# Nanobody variants against a DUF4440 domain-containing protein

The binder, a nanobody, covers a surface formed mainly by a glycine-containing loop and the strand that follows it, on a DUF4440 domain-containing protein from Actinomycetes. Structures and binding outcomes here are all predictions drawn from modeled interfaces, not measurements.

Target sequence: MPDSEREAELLDAERTLQAAQRAGDVAALDQLLVDQLIAIGPQGGKHTKREDLAAHRDRTSVIEELVEEELDLLVVGSTGVTFFLGRVAGVFDGGPFAARLRYTRTWIHDDAHGWRVLAAHISPV

Starting binder: EVQLVESGGGVVQPGRSLRLSCAASGFTFSNRNMHWVRQAPGKGLEWIGNIVPWGFTVYNPSLKSLVTISRDDSTNTLYLQMNSLRAEDTAIYYCARVRSRLDEDGDYVFDYWGKGTLVTVSS

In silico complex, binder last:
């Protein structure tokens, strides 16, 4: 499969992930994350897929606004990286949260599942 | 045991500044969202603002020009800087922690409070 075709699919996956995050759609998130996921949050903490899904399910993380300002992609074979910059607002750990954040996500592709997130790092700007 | 201890209150003249402190113990302060609230005599609780672990703040819009919240994770200390104090800022000031999860009705619940520190703005 050409890298340009996989780039288009990665763009769609990234924006599907953003929509699932905005909606708190745990079922959609479950499909977009590999079981081995490690995510580094804005506070530097490491989180698993189970913990990420639980935060949405339990509403300790509720995203009310997510506005993409920039998005860059790299695809090399079955590996993809997305670089998101945007404004995120909602609720975190029992209080309002609003910040401009940068996400780096590493994605893996296979024919059975398409693109799924393997790793993520979230930093404040 | 979770403890939150406010200090720095007292009597101050209008127009002056004051910095309050909140010493936290009994939990991992560095990964928790922390709040300041106040209660003026005869009034209900008024939320001042919060600060997340990586330093971003959200303030009550009516107070945002008067207050700054900061934290020092190395000393487990939360701060409230108040400027240009007015008589209406007389209140008991509390630091507070909110439960990480919403209650069954979807509401935030403050699960721990300090004893408060009284600030009196008076000539």
């Amino acid at each position: 499969m050409p890298d340009s075709e996989r780039e288009a699919e990665l763009l769609d996956a990234e924006r599907t992930l953003q929509a699932a995050q905005r909606a708190g759609d745990v079922a959609a998130l479950d499909q977009l994350l590999v079981d081995q996921l490690i995510a580094i949050g804005p506070q530097g903490g490491k989180h698993t897929k189970r913990e990420d899904l639980a935060a949405h399910r339990d509403r300790t993380s509720v995203i009310e606004e997510l506005v993409e300002e920039e998005l860059d992609l790299l695809v090399v074979g079955s590996t993809g990286v997305t670089f998101f910059l945007g404004r995120v607002a909602g609720v975190f750990d029992g209080g309002p949260f609003a910040a401009r954040l940068r996400y780096t996500r590493t994605w893996i592709h296979d024919d059975a599942h398409g693109w799924r997130v393997l790793a993520a790092h979230i930093s404040p700007v | 045991e979770v403890q939150l201890v406010e200090s720095g209150g007292g009597v101050v003249q209008p127009g002056r500044s004051l910095r309050l402190s909140c010493a936290a113990s009994g939990f991992t302060f560095s990964n928790r969202n922390m709040h300041w609230v106040r209660q003026a005599p005869g009034k209900g609780l008024e939320w001042i603002g919060n600060i997340v672990p990586w330093g971003f703040t959200v303030y009550n819009p009516s107070l945002k020009s008067l207050v700054t919240i900061s934290r020092d994770d190395s000393t487990n200390t939360l701060y409230l800087q108040m400027n240009s104090l007015r008589a209406e800022d007389t209140a008991i000031y509390y630091c507070a922690r909110v439960r990480s999860r919403l209650d069954e009705d979807g509401d935030y619940v403050f699960d721990y409070w300090g004893k408060g520190t009284l600030v009196t703005v008076s000539s």

Numbering is sequential along each chain and follows no antibody scheme. Each variant is compared with the parent sequence, meaning the best design so far.

1. Problem: If F56T were adopted, would it be worth keeping? Solution: Yes, predicted binding improves. In CDR2, phenylalanine rests against target A99 and P124, whereas threonine only grazes target F97, A98 and A99. The ring seems dispensable beside this strand, although lighter contact does not itself explain the gain. F56T enters the parent sequence.

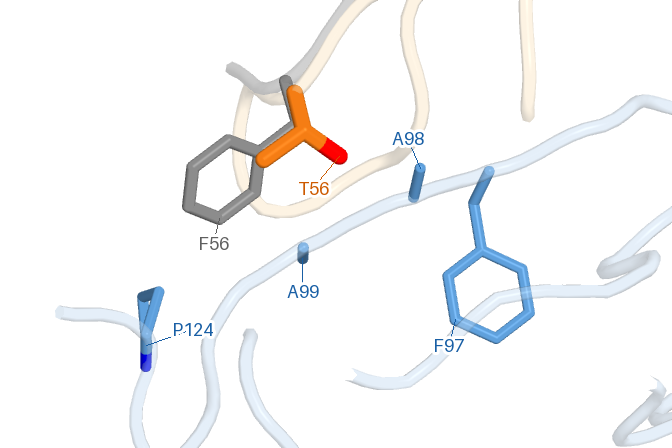
F56T beside target F97, A98, A99 and P124, with the old side chain gray, the new one orange and target residues blue. Here and below, any dashes link polar atoms that lie close in one sampled model; the text follows the consensus of the predictions, so the two can differ.

2. Problem: Does R99S do anything to binding? Solution: Yes, it greatly weakens predicted binding. This CDR3 arginine only brushes target D93 and G94, yet with serine the binder cannot be placed reliably. Arginine may support the shape of CDR3 or supply useful positive charge near the aspartate.

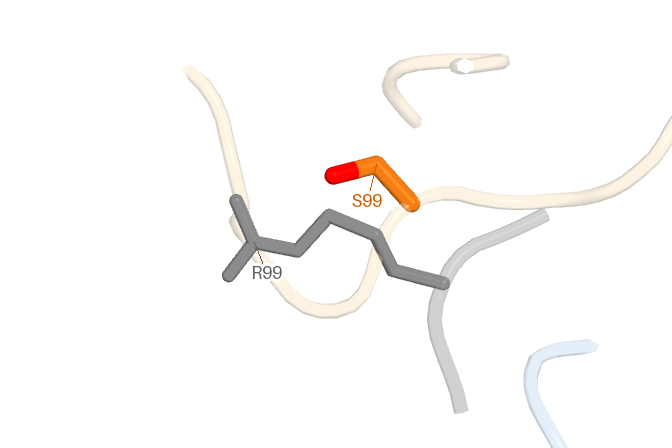
R99S laid onto the parent's pose, with no target residue close enough to draw.

3. Problem: Which way does affinity move with R32K, T56F and V58A? Solution: Sharply downward, in the prediction. In the parent, CDR1 residue R32 forms a salt bridge with target D93, while in CDR2, T56 skims the strand and V58 lies against target P96 and F97. The variant has no dependable bound arrangement, and no single mutation can be blamed.

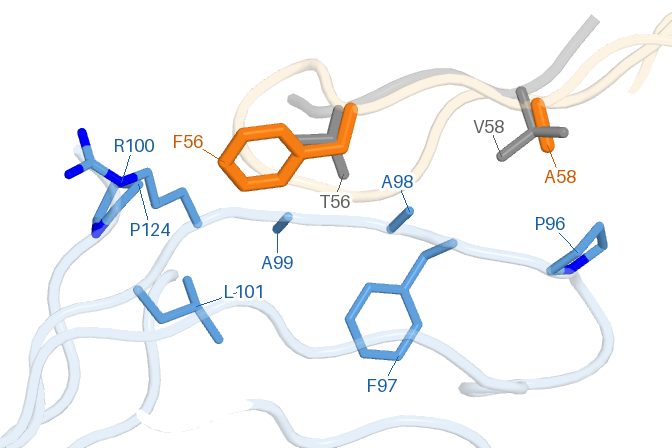
T56F and V58A near target P96, F97, A98, A99 and P124.

4. Problem: If Y108L were made, would binding suffer? Solution: Yes, it is predicted to suffer. The CDR3 tyrosine covers target G94, G95 and P96, while leucine keeps only G94. Glycines leave the backbone exposed, and in this parent a flat ring probably covers it better than leucine does.

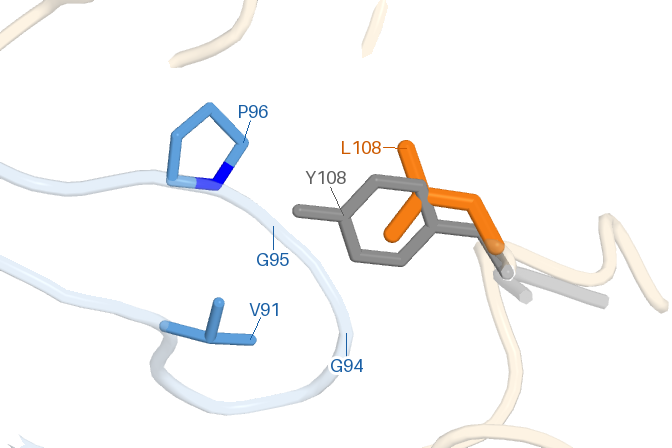
Y108L beside target V91, G94, G95 and P96.

5. Problem: Briefly, what does N33H do to binding? Solution: It severely impairs modeled binding. In CDR1, N33 hydrogen-bonds to the backbone of target F92, rests on target D93 and bonds to it through its own backbone. Histidine yields no trustworthy complex, suggesting that its ring cannot reproduce the small amide's fit.

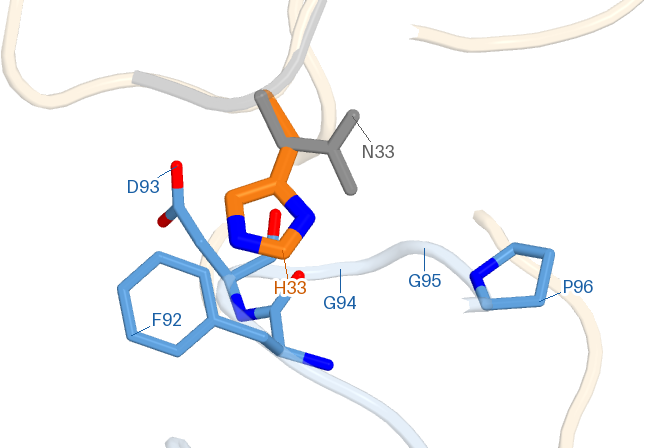
N33H laid onto the parent's pose, beside target F92 through P96.

6. Problem: Is N33R an improvement or a regression over the parent sequence? Solution: A large predicted regression. Asparagine's hydrogen bonds to target F92 and D93 give way to an uncertain placement. Although arginine could in principle pair with the aspartate, both replacements suggest that size and bonding geometry matter more here.

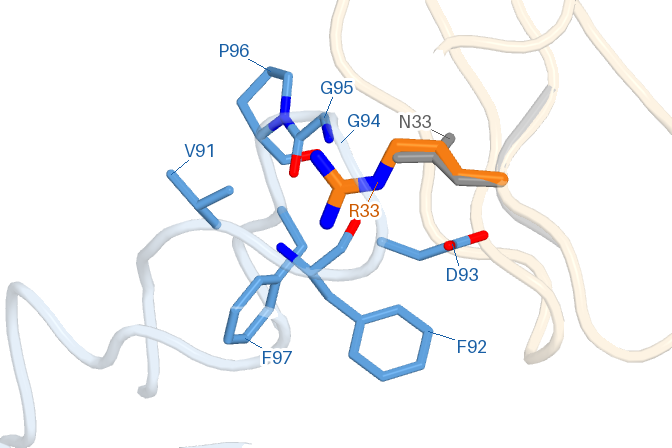
N33R laid onto the parent's pose, beside target V91 through F97.

7. Problem: Would S30R, R32K and P53S together be worth keeping? Solution: No, predicted binding declines steeply. In CDR1, S30 has no lasting contact and R32 pairs with target D93, while P53 in CDR2 sits against target Q43 and F92. The variant docks unreliably. R32K is common to both poorly faring triple variants, which raises suspicion without isolating its effect.

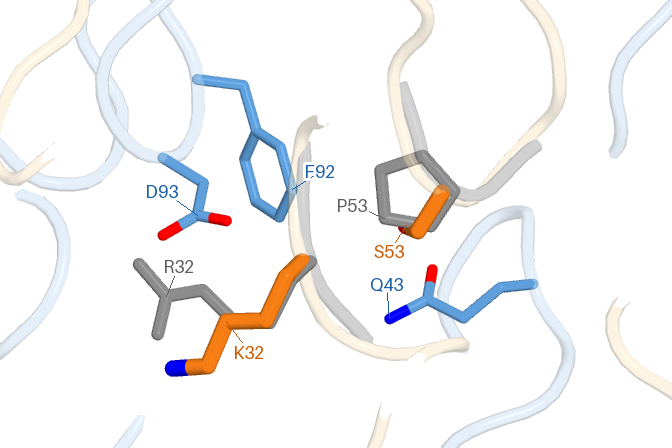
R32K and P53S laid onto the parent's pose, near target Q43, F92 and D93.

8. Problem: Does N50L affect binding at all? Solution: Yes, computed binding is much weaker. N50 in CDR2 lies against target P96 and hydrogen-bonds to its backbone. Leucine is similar in size, but its side chain cannot make that bond, which may explain why no convincing complex emerges.

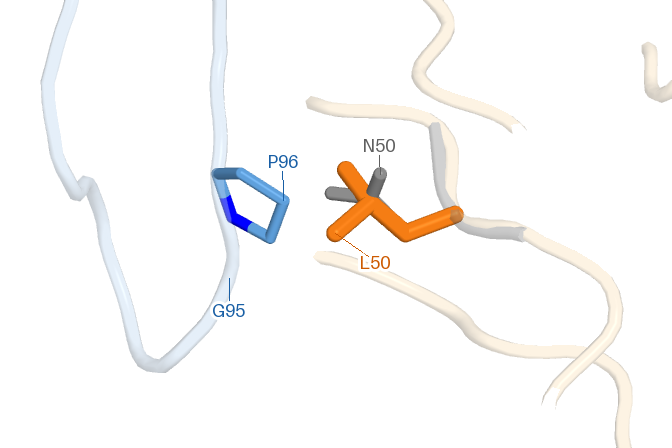
N50L laid onto the parent's pose, beside target G95 and P96.

9. Problem: In which direction does affinity move with N50K? Solution: Predicted affinity moves far downward. Lysine can donate hydrogen bonds, yet the binder's position becomes uncertain. Taken with leucine, this suggests that the backbone of target P96 needs a partner that is both short and polar.

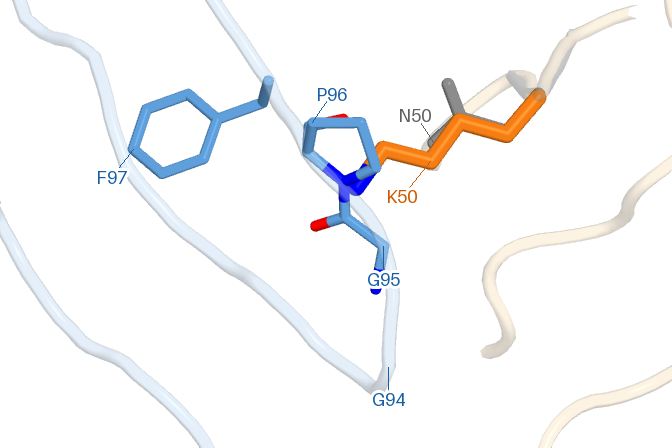
N50K laid onto the parent's pose, beside target G94 through F97.

10. Problem: If S100D were made, would binding suffer? Solution: Yes, it is expected to suffer badly. S100 in CDR3 nestles against target T60 and D93, hydrogen-bonding to the latter. Aspartate gives no reliable fit, plausibly because it brings extra bulk and a negative charge next to another carboxylate.

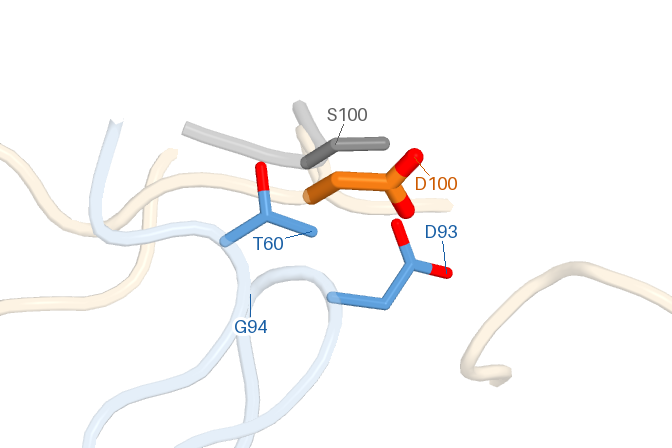
S100D laid onto the parent's pose, near target T60, D93 and G94.

11. Problem: In brief, how does D111E affect binding? Solution: It improves predicted binding. Neither acidic residue at this CDR3 position touches the target consistently, so contacts do not explain the result. D111E joins F56T in the parent sequence.

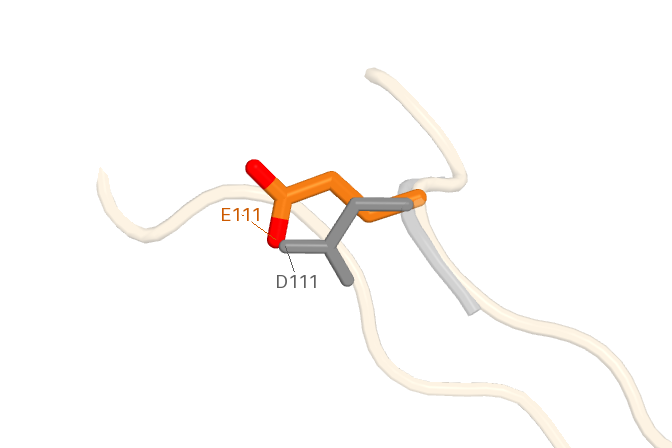
D111E, with no target residue close enough to draw.

12. Problem: Is the variant with T56S, V98A and Y108I an improvement or a regression? Solution: A large predicted improvement. Where T56 rests on target A99, serine just skims target A98 and A99. Alanine at CDR3 position 98 keeps valine's contact with target G94. Isoleucine trades tyrosine's coverage of target G94 through P96 for glancing contact, and binder V52 now meets target F92. Smaller side chains may let the loops settle better together, but no mutation earns individual credit. All three enter the parent sequence.

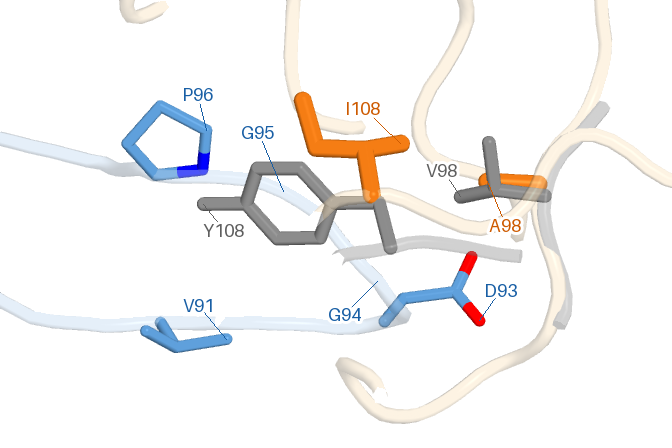
Y108I and V98A near target V91 and D93 through P96.

13. Problem: If S100L were adopted, would it be worth keeping? Solution: No, modeled binding declines sharply. In this parent, S100 fits against target T60 and D93 and shares a backbone-to-backbone hydrogen bond with target G94. Leucine leaves the docking unresolved. Since acidic and nonpolar replacements both fare poorly, space is probably limited.

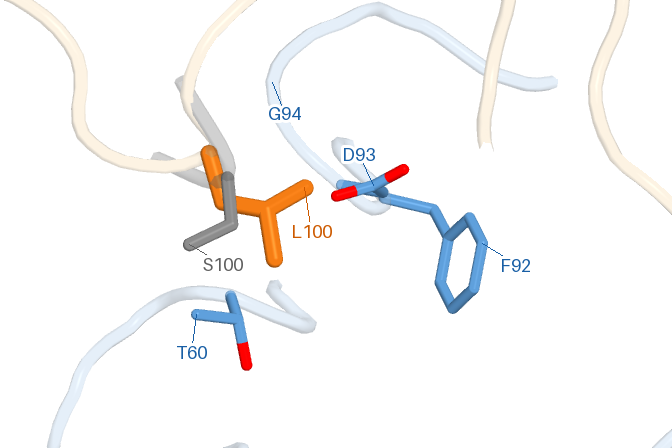
S100L laid onto the parent's pose, near target T60, F92, D93 and G94.

14. Problem: Does V58W do anything to binding? Solution: Yes, it greatly weakens predicted binding. Valine contacts target P96 and F97, whereas tryptophan contacts target P96 and A98. Binder N33 gains a hydrogen bond to the backbone of target D93, but the large ring apparently suits this strand less well than a compact side chain.

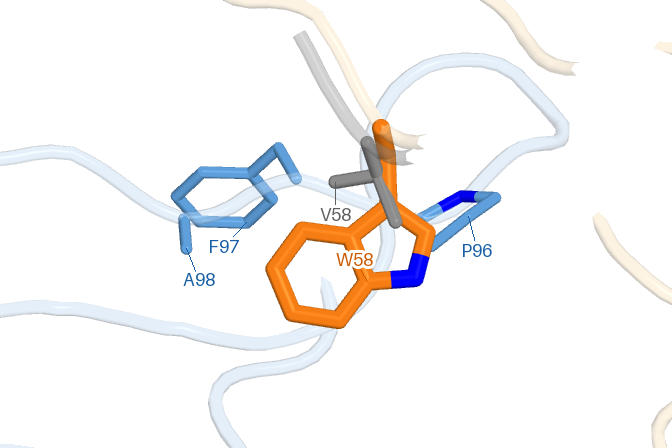
V58W beside target P96, F97 and A98.

15. Problem: Which way does affinity move with P53I? Solution: Downward, as computed. Isoleucine retains proline's contacts with target Q43 and F92, but others shift. Binder V52, S100 and L102 lose their packing against target F92, T60 and G94, respectively, while binder H35 and I108 engage target G94 and binder R101 reaches target D58. Proline's rigidity may hold CDR2 in a more favorable shape.

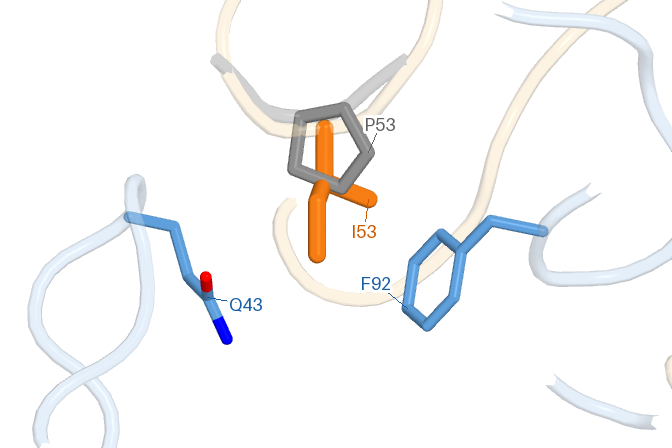
P53I beside target Q43 and F92.

16. Problem: If R32Y, A98K and S100F were made, would binding suffer? Solution: Yes, predicted binding suffers heavily. The parent's R32 pairs with target D93, and its small A98 and S100 sit close against the same loop. The variant has no credible placement. Losing the salt bridge and crowding the loop are both plausible causes, inseparable here.

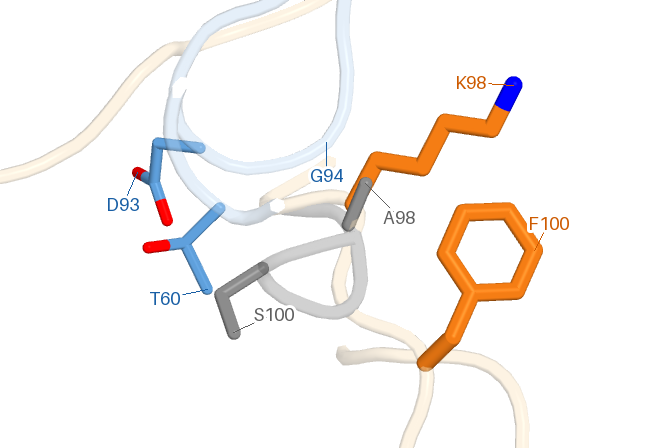
S100F and A98K laid onto the parent's pose, near target T60, D93 and G94.

17. Problem: Briefly, what do N31K, V52F and S56V do to binding? Solution: They impair modeled binding. Position 31 in CDR1 stays marginal, brushing only target D93 instead of F92 and D93. In CDR2, F52 extends from target F92 to P96 and F97, and V56 presses more firmly on target A99. Binder H35 gains a hydrogen bond to target G94, and binder R101 a salt bridge with target D58. However, binder N33 loses its hydrogen bond to target F92, and binder P53 and S100 lose packing against target F92 and T60, respectively. Added bulk may displace more valuable contacts, though no mutation is isolated.

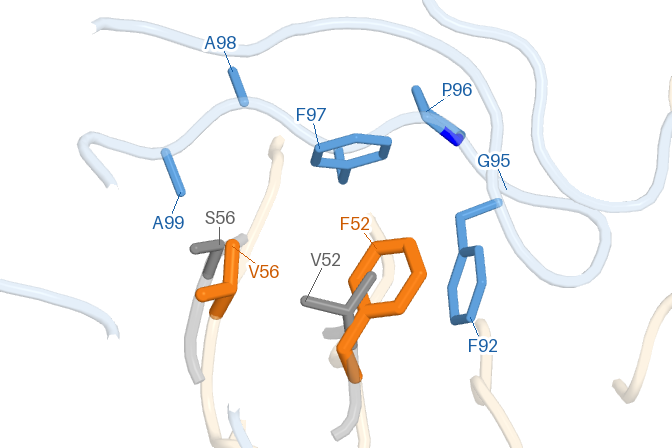
V52F and S56V near target F92 and G95 through A99.

The best design overall is variant 12. It carries F56S, V98A, Y108I and D111E relative to the start and is predicted to bind far better, with a confidently modeled interface.

Final binder: EVQLVESGGGVVQPGRSLRLSCAASGFTFSNRNMHWVRQAPGKGLEWIGNIVPWGSTVYNPSLKSLVTISRDDSTNTLYLQMNSLRAEDTAIYYCARARSRLDEDGDIVFEYWGKGTLVTVSS

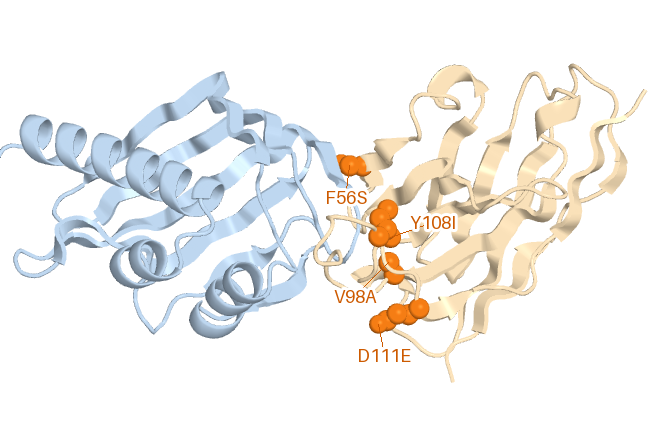
The whole final complex, with the target pale blue, the binder pale orange and side chains that differ from the start as orange spheres.

The predictions favor a binder that meets target F92 through F97 with precisely placed polar groups: R32 for the salt bridge to target D93, N33 and N50 for hydrogen bonds to the target backbone, and a small S100 beside target T60 and D93. Around them, binder W47, V52, P53, W54 and V58 cover target F92, P96 and F97, while binder A98 and L102 lie against target G94.

They also favor a small polar side chain at binder position 56, A98 and I108 in combination with S56, and R99 and E111 despite little direct contact. The changes they disfavor are bulkier or charged residues at positions 33, 50 and 100, leucine at 50, a large ring at 58, and replacing the proline at 53.